Side-chain swaps in an antibody Fv against a DUF192 protein

The most distinctive residue of this site was a target tryptophan that rested against the antibody's heavy-chain framework. It belonged to a DUF192 domain-containing protein from Negativicutes. Every structure and binding effect described here was computed, and none was measured.

Target sequence: MRKIYLSLQDSAADNLLEISVADTFLSRLKGLLGTAELAENQGLLLCNCNSVHMIGMRYALDIVYLDKNGVILKIIENLKPWQTSYCWSAKDTLEVKSGTIQRLHWKVGDQLRQNK

Starting Fv: VH: EVQLVESGGGLVQPGGSLRLSCAASGFTFSKYLMNWVRQAPGKGLEWVGEIETVGNKYTTHYAESVKGRFTISRDDSKNSLYLQMNSLKTEDTAVYYCARLSSYYTTGNDDYVGEAPWGQGTTVTVSS VL: DIVMTQTPLSLSVTPGQPASISCKSSQSHFHPRSAIVVNWVLQKPGQSPQRLIYENSNRASGVPDRFSGSGSGTDFTLKISRVEAEDVGVYYCMQMQNGPTFGQGTKLEIK

Here is the predicted structure of the unmutated complex.
Amino acid sequence: MRKIYLSLQDSAADNLLEISVADTFLSRLKGLLGTAELAENQGLLLCNCNSVHMIGMRYALDIVYLDKNGVILKIIENLKPWQTSYCWSAKDTLEVKSGTIQRLHWKVGDQLRQNK
Amino acid sequence: EVQLVESGGGLVQPGGSLRLSCAASGFTFSKYLMNWVRQAPGKGLEWVGEIETVGNKYTTHYAESVKGRFTISRDDSKNSLYLQMNSLKTEDTAVYYCARLSSYYTTGNDDYVGEAPWGQGTTVTVSS
Amino acid sequence: DIVMTQTPLSLSVTPGQPASISCKSSQSHFHPRSAIVVNWVLQKPGQSPQRLIYENSNRASGVPDRFSGSGSGTDFTLKISRVEAEDVGVYYCMQMQNGPTFGQGTKLEIK
């Protein structure tokens, strides 16, 4: 999967997250299934996705729902295996290591930007 | 023990208003998206609307049949959920349930997959 | 909106016999990580609804193992391996992936 680097708009680059992009049918189908737990600075972006289920997962994730401009619409901290969440108007879904939202102090309305 | 207790139902004329309340206990109410669901006499369950947590800006969504007439609010300091019903119609006649339909929580450290509790319901009758 | 269609709308079952309830979603496409996920709710006579199955196949606390859920894509099934008198009530499937919607309900009765 290709990778992008995300941070809050106007923040220092030292808070970069390395995000794998799931924008093909196979990459979206596979997701994080059968993978080791994410590192603290890693995540997965599910493109064109407004809900996620944790069926088959063995660890929890923080879930971030984004609009087309990378603005945070909804957050779910520590979504556990066998749980499901949704966001009516989300364009994309960002999955990060559980605890990342709290560590980085992300809030609804914050905007994420892609860095080089 | 997890409990949801609805109140405020009654008889009202078409075009009238009514406010329902739901008292929550036994769980951290403020961490959960909350729902209203109704059931007309002899009919199935119909979702009415939802309200998000404070962390998700208390965003609300409504079924099309009630949009513009009903308003959901919550008071996390009182563990209470509310449904303000305006411009009532005879088709709004139903038992109204307060419910936590999903097992996830939006923020915090509560790890329960937990029960998805429903209240006992409160009856609203809209007739002339 | 996703419409959930249950069949049959009523069942009459001899005690000890199996029962099966089908639930189909109207959505023909799905994103792999946002595939339709179904919960099952039981409303016993004169009672409030209670959760029976969540996330397609997980029994809620206190639900007997004679209840099982299965399915994927657009087709989901609730099975009762041996129906007992206390299983009487109305069964609803529910999805929440694109706003909550309920099936029409399936009334289960004892012959």

Numbering runs sequentially along each chain and follows no antibody scheme. The tryptophan was target W88, on a surface made largely of strands. Each design was built on the best one so far, the incumbent, and compared with it.

The predicted effect of heavy-chain K57I/light-chain R33D was much weaker binding. Heavy-chain K57 in CDR-H2 had leaned on target V108. Light-chain R33 in CDR-L1 had touched target L46, hydrogen-bonded to the backbone of target H53 and formed a salt bridge with target E95. The variant could not be placed reliably. An aspartate facing a glutamate was a plausible cause, but the swaps were not tested apart.

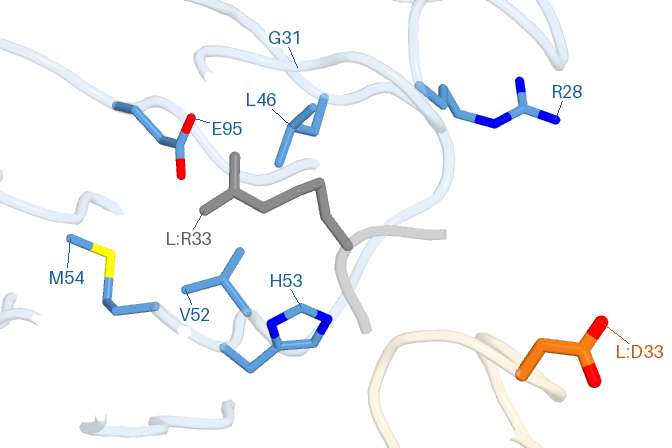
Light-chain R33D laid onto the earlier pose, with the old side chain gray, the new one orange and target residues including L46, H53 and E95 blue. Only one of the repeated predictions is pictured each time, with dashes for its possible hydrogen bonds; the description keeps to bonds found in a majority of the models.

For heavy-chain N56D, the model expected binding to fall sharply. This CDR-H2 asparagine had rested on target K74 and hydrogen-bonded to the backbone of target I75. No trustworthy pose emerged for the aspartate. An acid beside a lysine looks attractive, but it lacks the amide's hydrogen-bond donor, which the target backbone may have needed.

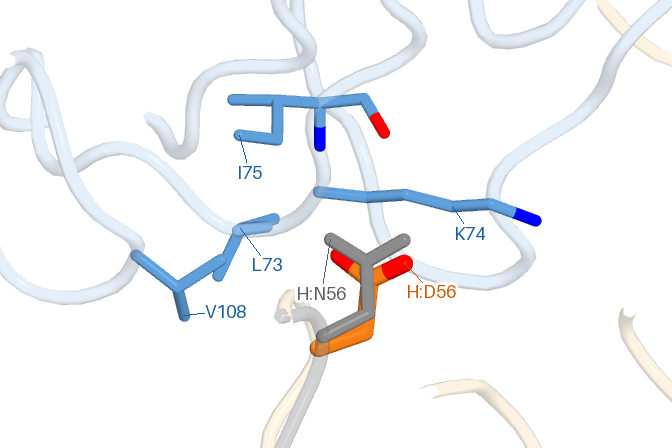
Heavy-chain N56D laid onto the earlier pose, beside target K74 and I75.

The light-chain H31Y/S34T variant's affinity was estimated to be far lower than the incumbent's. In CDR-L1, H31 had sat against target R28, L46 and C49, and S34 against target S51. Both swaps added bulk and may have crowded the loop, though without a dependable structure neither could be singled out.

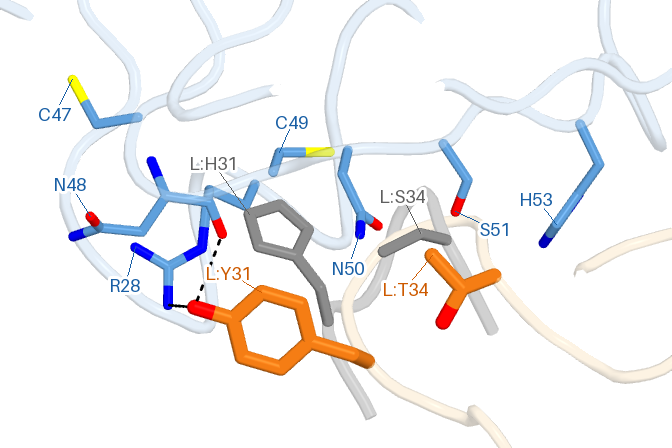
Light-chain H31Y/S34T near target R28, C49, S51 and H53.

The light-chain R33K design was expected to bind much less avidly than the incumbent. Lysine kept the positive charge, yet the complex had no convincing pose. Charge alone therefore seemed insufficient. Arginine's broad guanidinium group may have been needed to engage target E95 and the H53 backbone together.

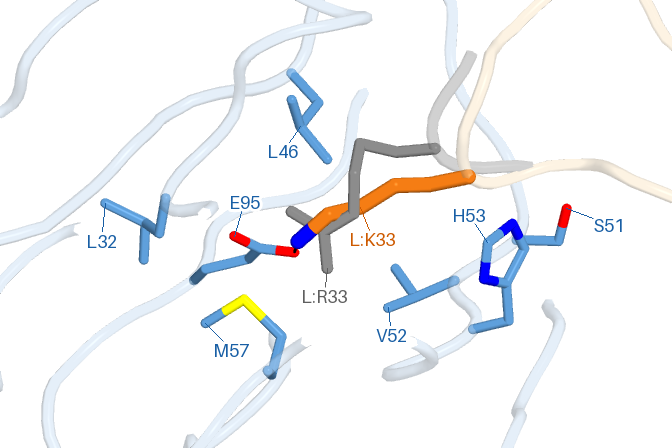
Light-chain R33K with target L46, H53 and E95.

Heavy-chain N56L/T107Q left the Fv a far weaker predicted binder. T107 in CDR-H3 had touched target E77, while heavy-chain N56 had bonded to the target I75 backbone. The new contacts were too uncertain to read. Leucine, like aspartate, cannot donate a side-chain hydrogen bond, although the glutamine could also have contributed. The starting Fv remained the incumbent.

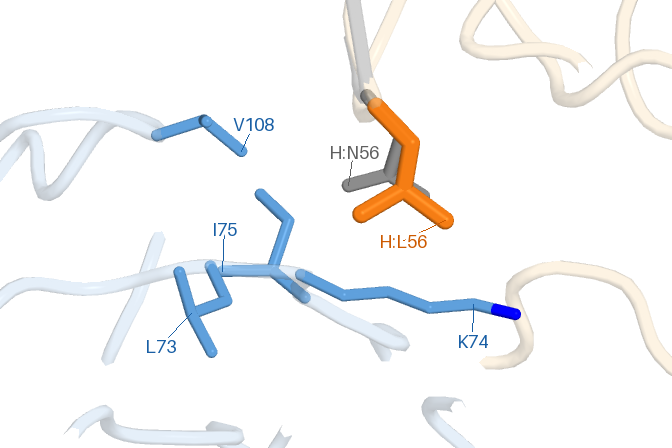
Heavy-chain N56L laid onto the earlier pose, near target K74, I75 and V108.

The computed verdict on light-chain P100I was improved binding. The CDR-L3 proline had only grazed target Y86, whereas isoleucine packed against target W88. Heavy-chain E50 and the backbone of light-chain M96 also made new contacts with that tryptophan, and light-chain S34 gained a hydrogen bond to target S51. CDR-H3 gave up contacts with target E77, L79 and Q83. Better hydrophobic cover for the indole probably outweighed those losses, and the swap was carried forward.

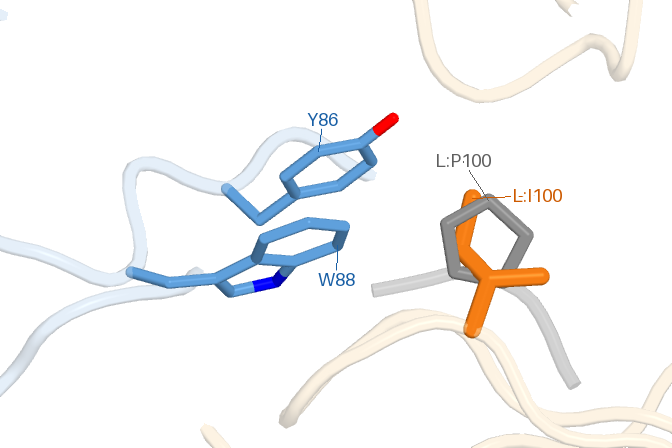
Light-chain P100I beside target Y86 and W88.

The predicted effect of heavy-chain G55D/light-chain F30Q was stronger binding. Heavy-chain position 55 in CDR-H2 merely brushed target V108 before and after. Light-chain F30 in CDR-L1 had skimmed target R28, and the glutamine found no lasting partner. The contacts did not explain the gain, and neither swap could be credited alone. Both joined the incumbent.

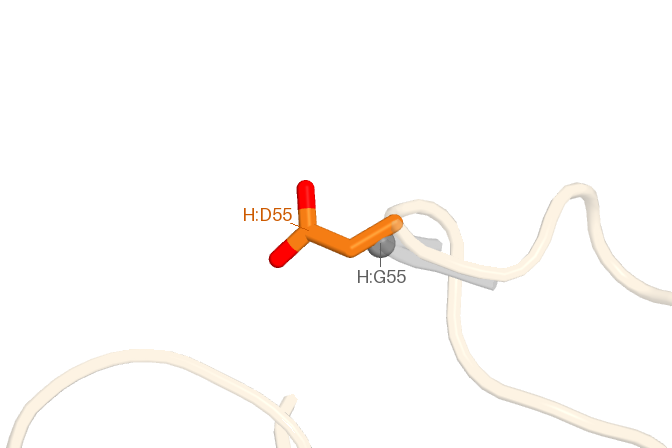
Heavy-chain G55D, with no target residue close enough to be drawn.

For light-chain S34T on its own, the model expected binding to fall. In the incumbent, the serine hydrogen-bonded to both the backbone and the side chain of target S51. Threonine simply rested against that residue. It still had a hydroxyl, so its extra methyl group presumably disturbed the bonding geometry.

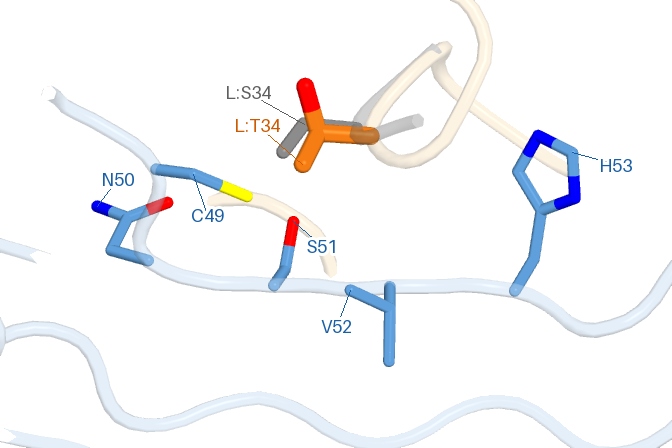
Light-chain S34T with target N50, S51 and V52.

The light-chain S34H variant's affinity was estimated to be lower than the incumbent's. Histidine lay against target C49 and S51 but lost the serine's hydrogen bonds. As with threonine, added bulk seemed a poor exchange for a well-placed small hydroxyl.

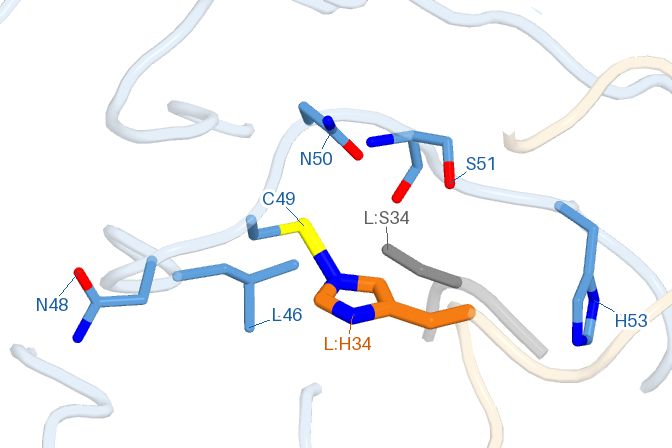
Light-chain S34H near target C49 and S51.

The light-chain R33E/N56D design was expected to bind far less avidly than the incumbent. Glutamate abandoned target L46, H53 and E95 for a salt bridge with target R28, while light-chain H31 and P32 lost their packing on that arginine. Light-chain N56 in CDR-L2 had only a glancing contact with target I55, and aspartate kept no steady one. Losing light-chain R33 was the likelier cause, given the lysine result, and the new salt bridge apparently did not compensate.

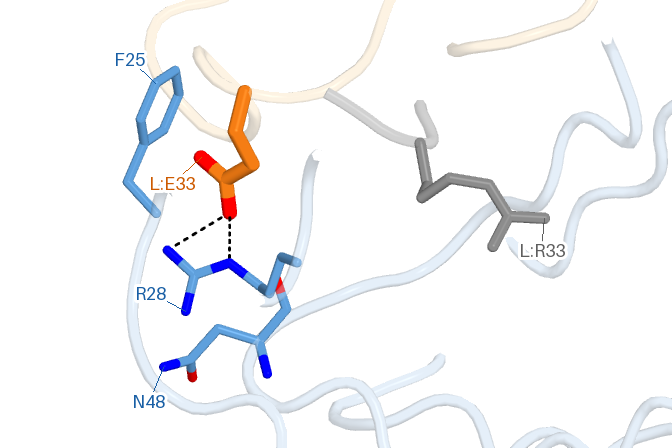
Light-chain R33E near target F25, R28 and N48, with the old binder laid onto the new pose.

Heavy-chain S103D made the Fv a stronger predicted binder. The CDR-H3 serine had scarcely reached target Q83, whereas aspartate settled against it. Elsewhere, light-chain R33 added target V52, and light-chain Q97 packed against target S51 and T84. No salt bridge appeared for the aspartate, so a snugger fit against the polar glutamine was a reasonable reading. This design became the incumbent.

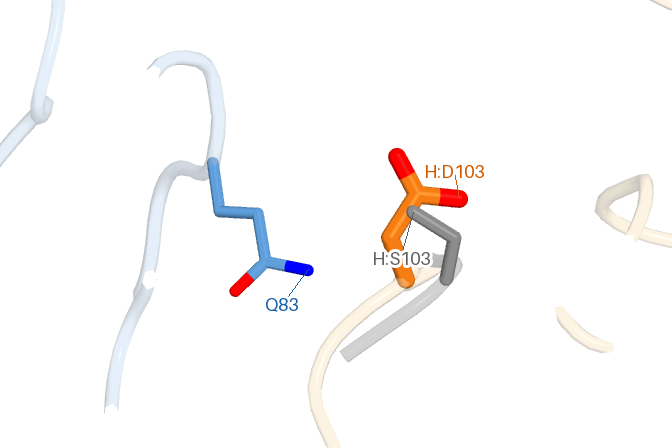
Heavy-chain S103D beside target Q83.

The computed verdict on light-chain H31Y/N58H was steady binding. Tyrosine kept target R28 but lost C49, and histidine in CDR-L2 lay on target W82 as asparagine had. Light-chain R33 traded target L46 for M57, and light-chain S34 lost a hydrogen bond to target S51. Tyrosine thus seemed tolerable in this setting, despite the earlier result with S34T, but neither swap was kept.

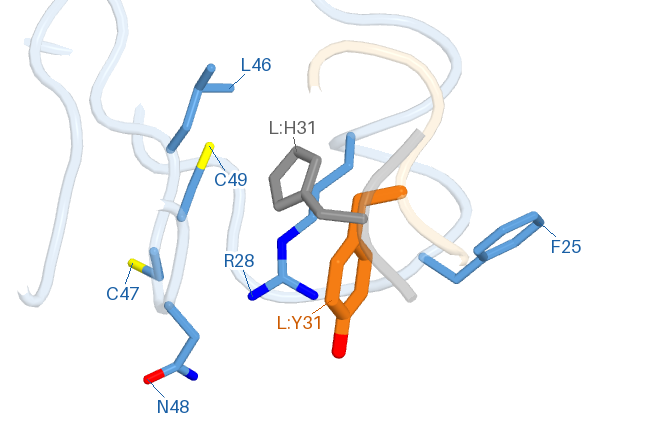
Light-chain H31Y with target R28, L46 and C49.

Heavy-chain L33M was predicted to make binding neither stronger nor weaker. The CDR-H1 leucine had been in marginal contact with target K74 and Y86, and methionine packed more fully on Y86. The cost of ordering a flexible side chain may have cancelled that gain. Leucine stayed.

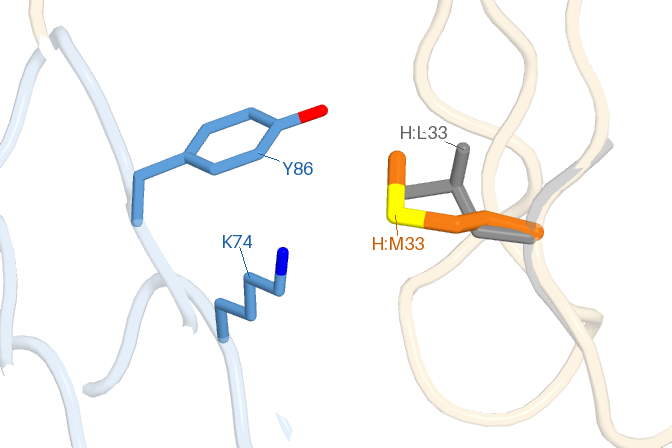
Heavy-chain L33M near target K74 and Y86.

For heavy-chain T106M, the model expected binding to drop. This CDR-H3 threonine had shared a main-chain hydrogen bond with target E77, a contact that had returned since P100I. Methionine made no stable contact, and neighbouring heavy-chain T107 and G108 also let go of target E77. Threonine probably helped shape the loop, which would explain how a side-chain swap broke backbone bonds. The incumbent stood.

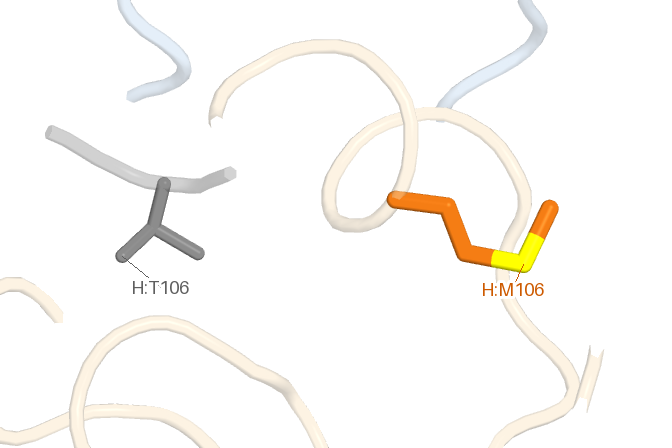
Heavy-chain T106M, with the old binder laid onto the new pose and no target residue near enough to be drawn.

The best design overall carried heavy-chain G55D/S103D and light-chain F30Q/P100I. It was predicted to bind far better than the start, with a confidently modelled interface.

Final Fv: VH: EVQLVESGGGLVQPGGSLRLSCAASGFTFSKYLMNWVRQAPGKGLEWVGEIETVDNKYTTHYAESVKGRFTISRDDSKNSLYLQMNSLKTEDTAVYYCARLSDYYTTGNDDYVGEAPWGQGTTVTVSS VL: DIVMTQTPLSLSVTPGQPASISCKSSQSHQHPRSAIVVNWVLQKPGQSPQRLIYENSNRASGVPDRFSGSGSGTDFTLKISRVEAEDVGVYYCMQMQNGITFGQGTKLEIK

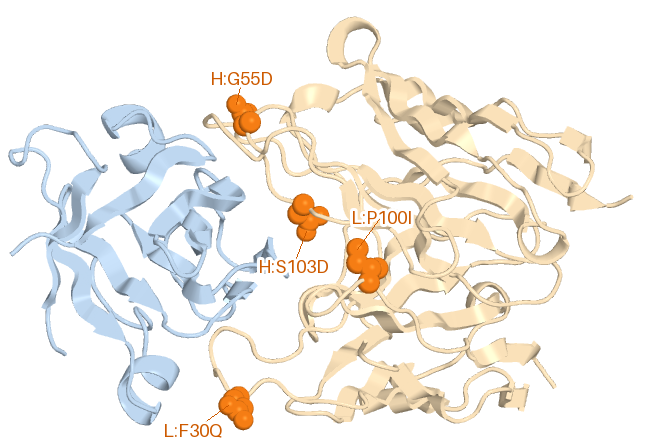
The whole final complex, with the target pale blue, the binder pale orange and side chains that differ from the start as orange spheres.

On the light chain, the predictions favored arginine at 33 for target E95 and the H53 backbone, a small serine at 34 for target S51, and a hydrophobic isoleucine at 100 against target W88. On the heavy chain, they favored asparagine at 56 for the target I75 backbone, aspartate at 103 against target Q83, and threonine at 106 alongside target E77. Heavy-chain D55 and light-chain Q30 were supported only as a pair. Heavy-chain E50, E52 and Y104 and light-chain E55 also carried the modelled interface but were never varied. The swaps to avoid were those that replaced light-chain R33, even with lysine, enlarged light-chain S34, removed the amide of heavy-chain N56, or put a long methionine at heavy-chain 106.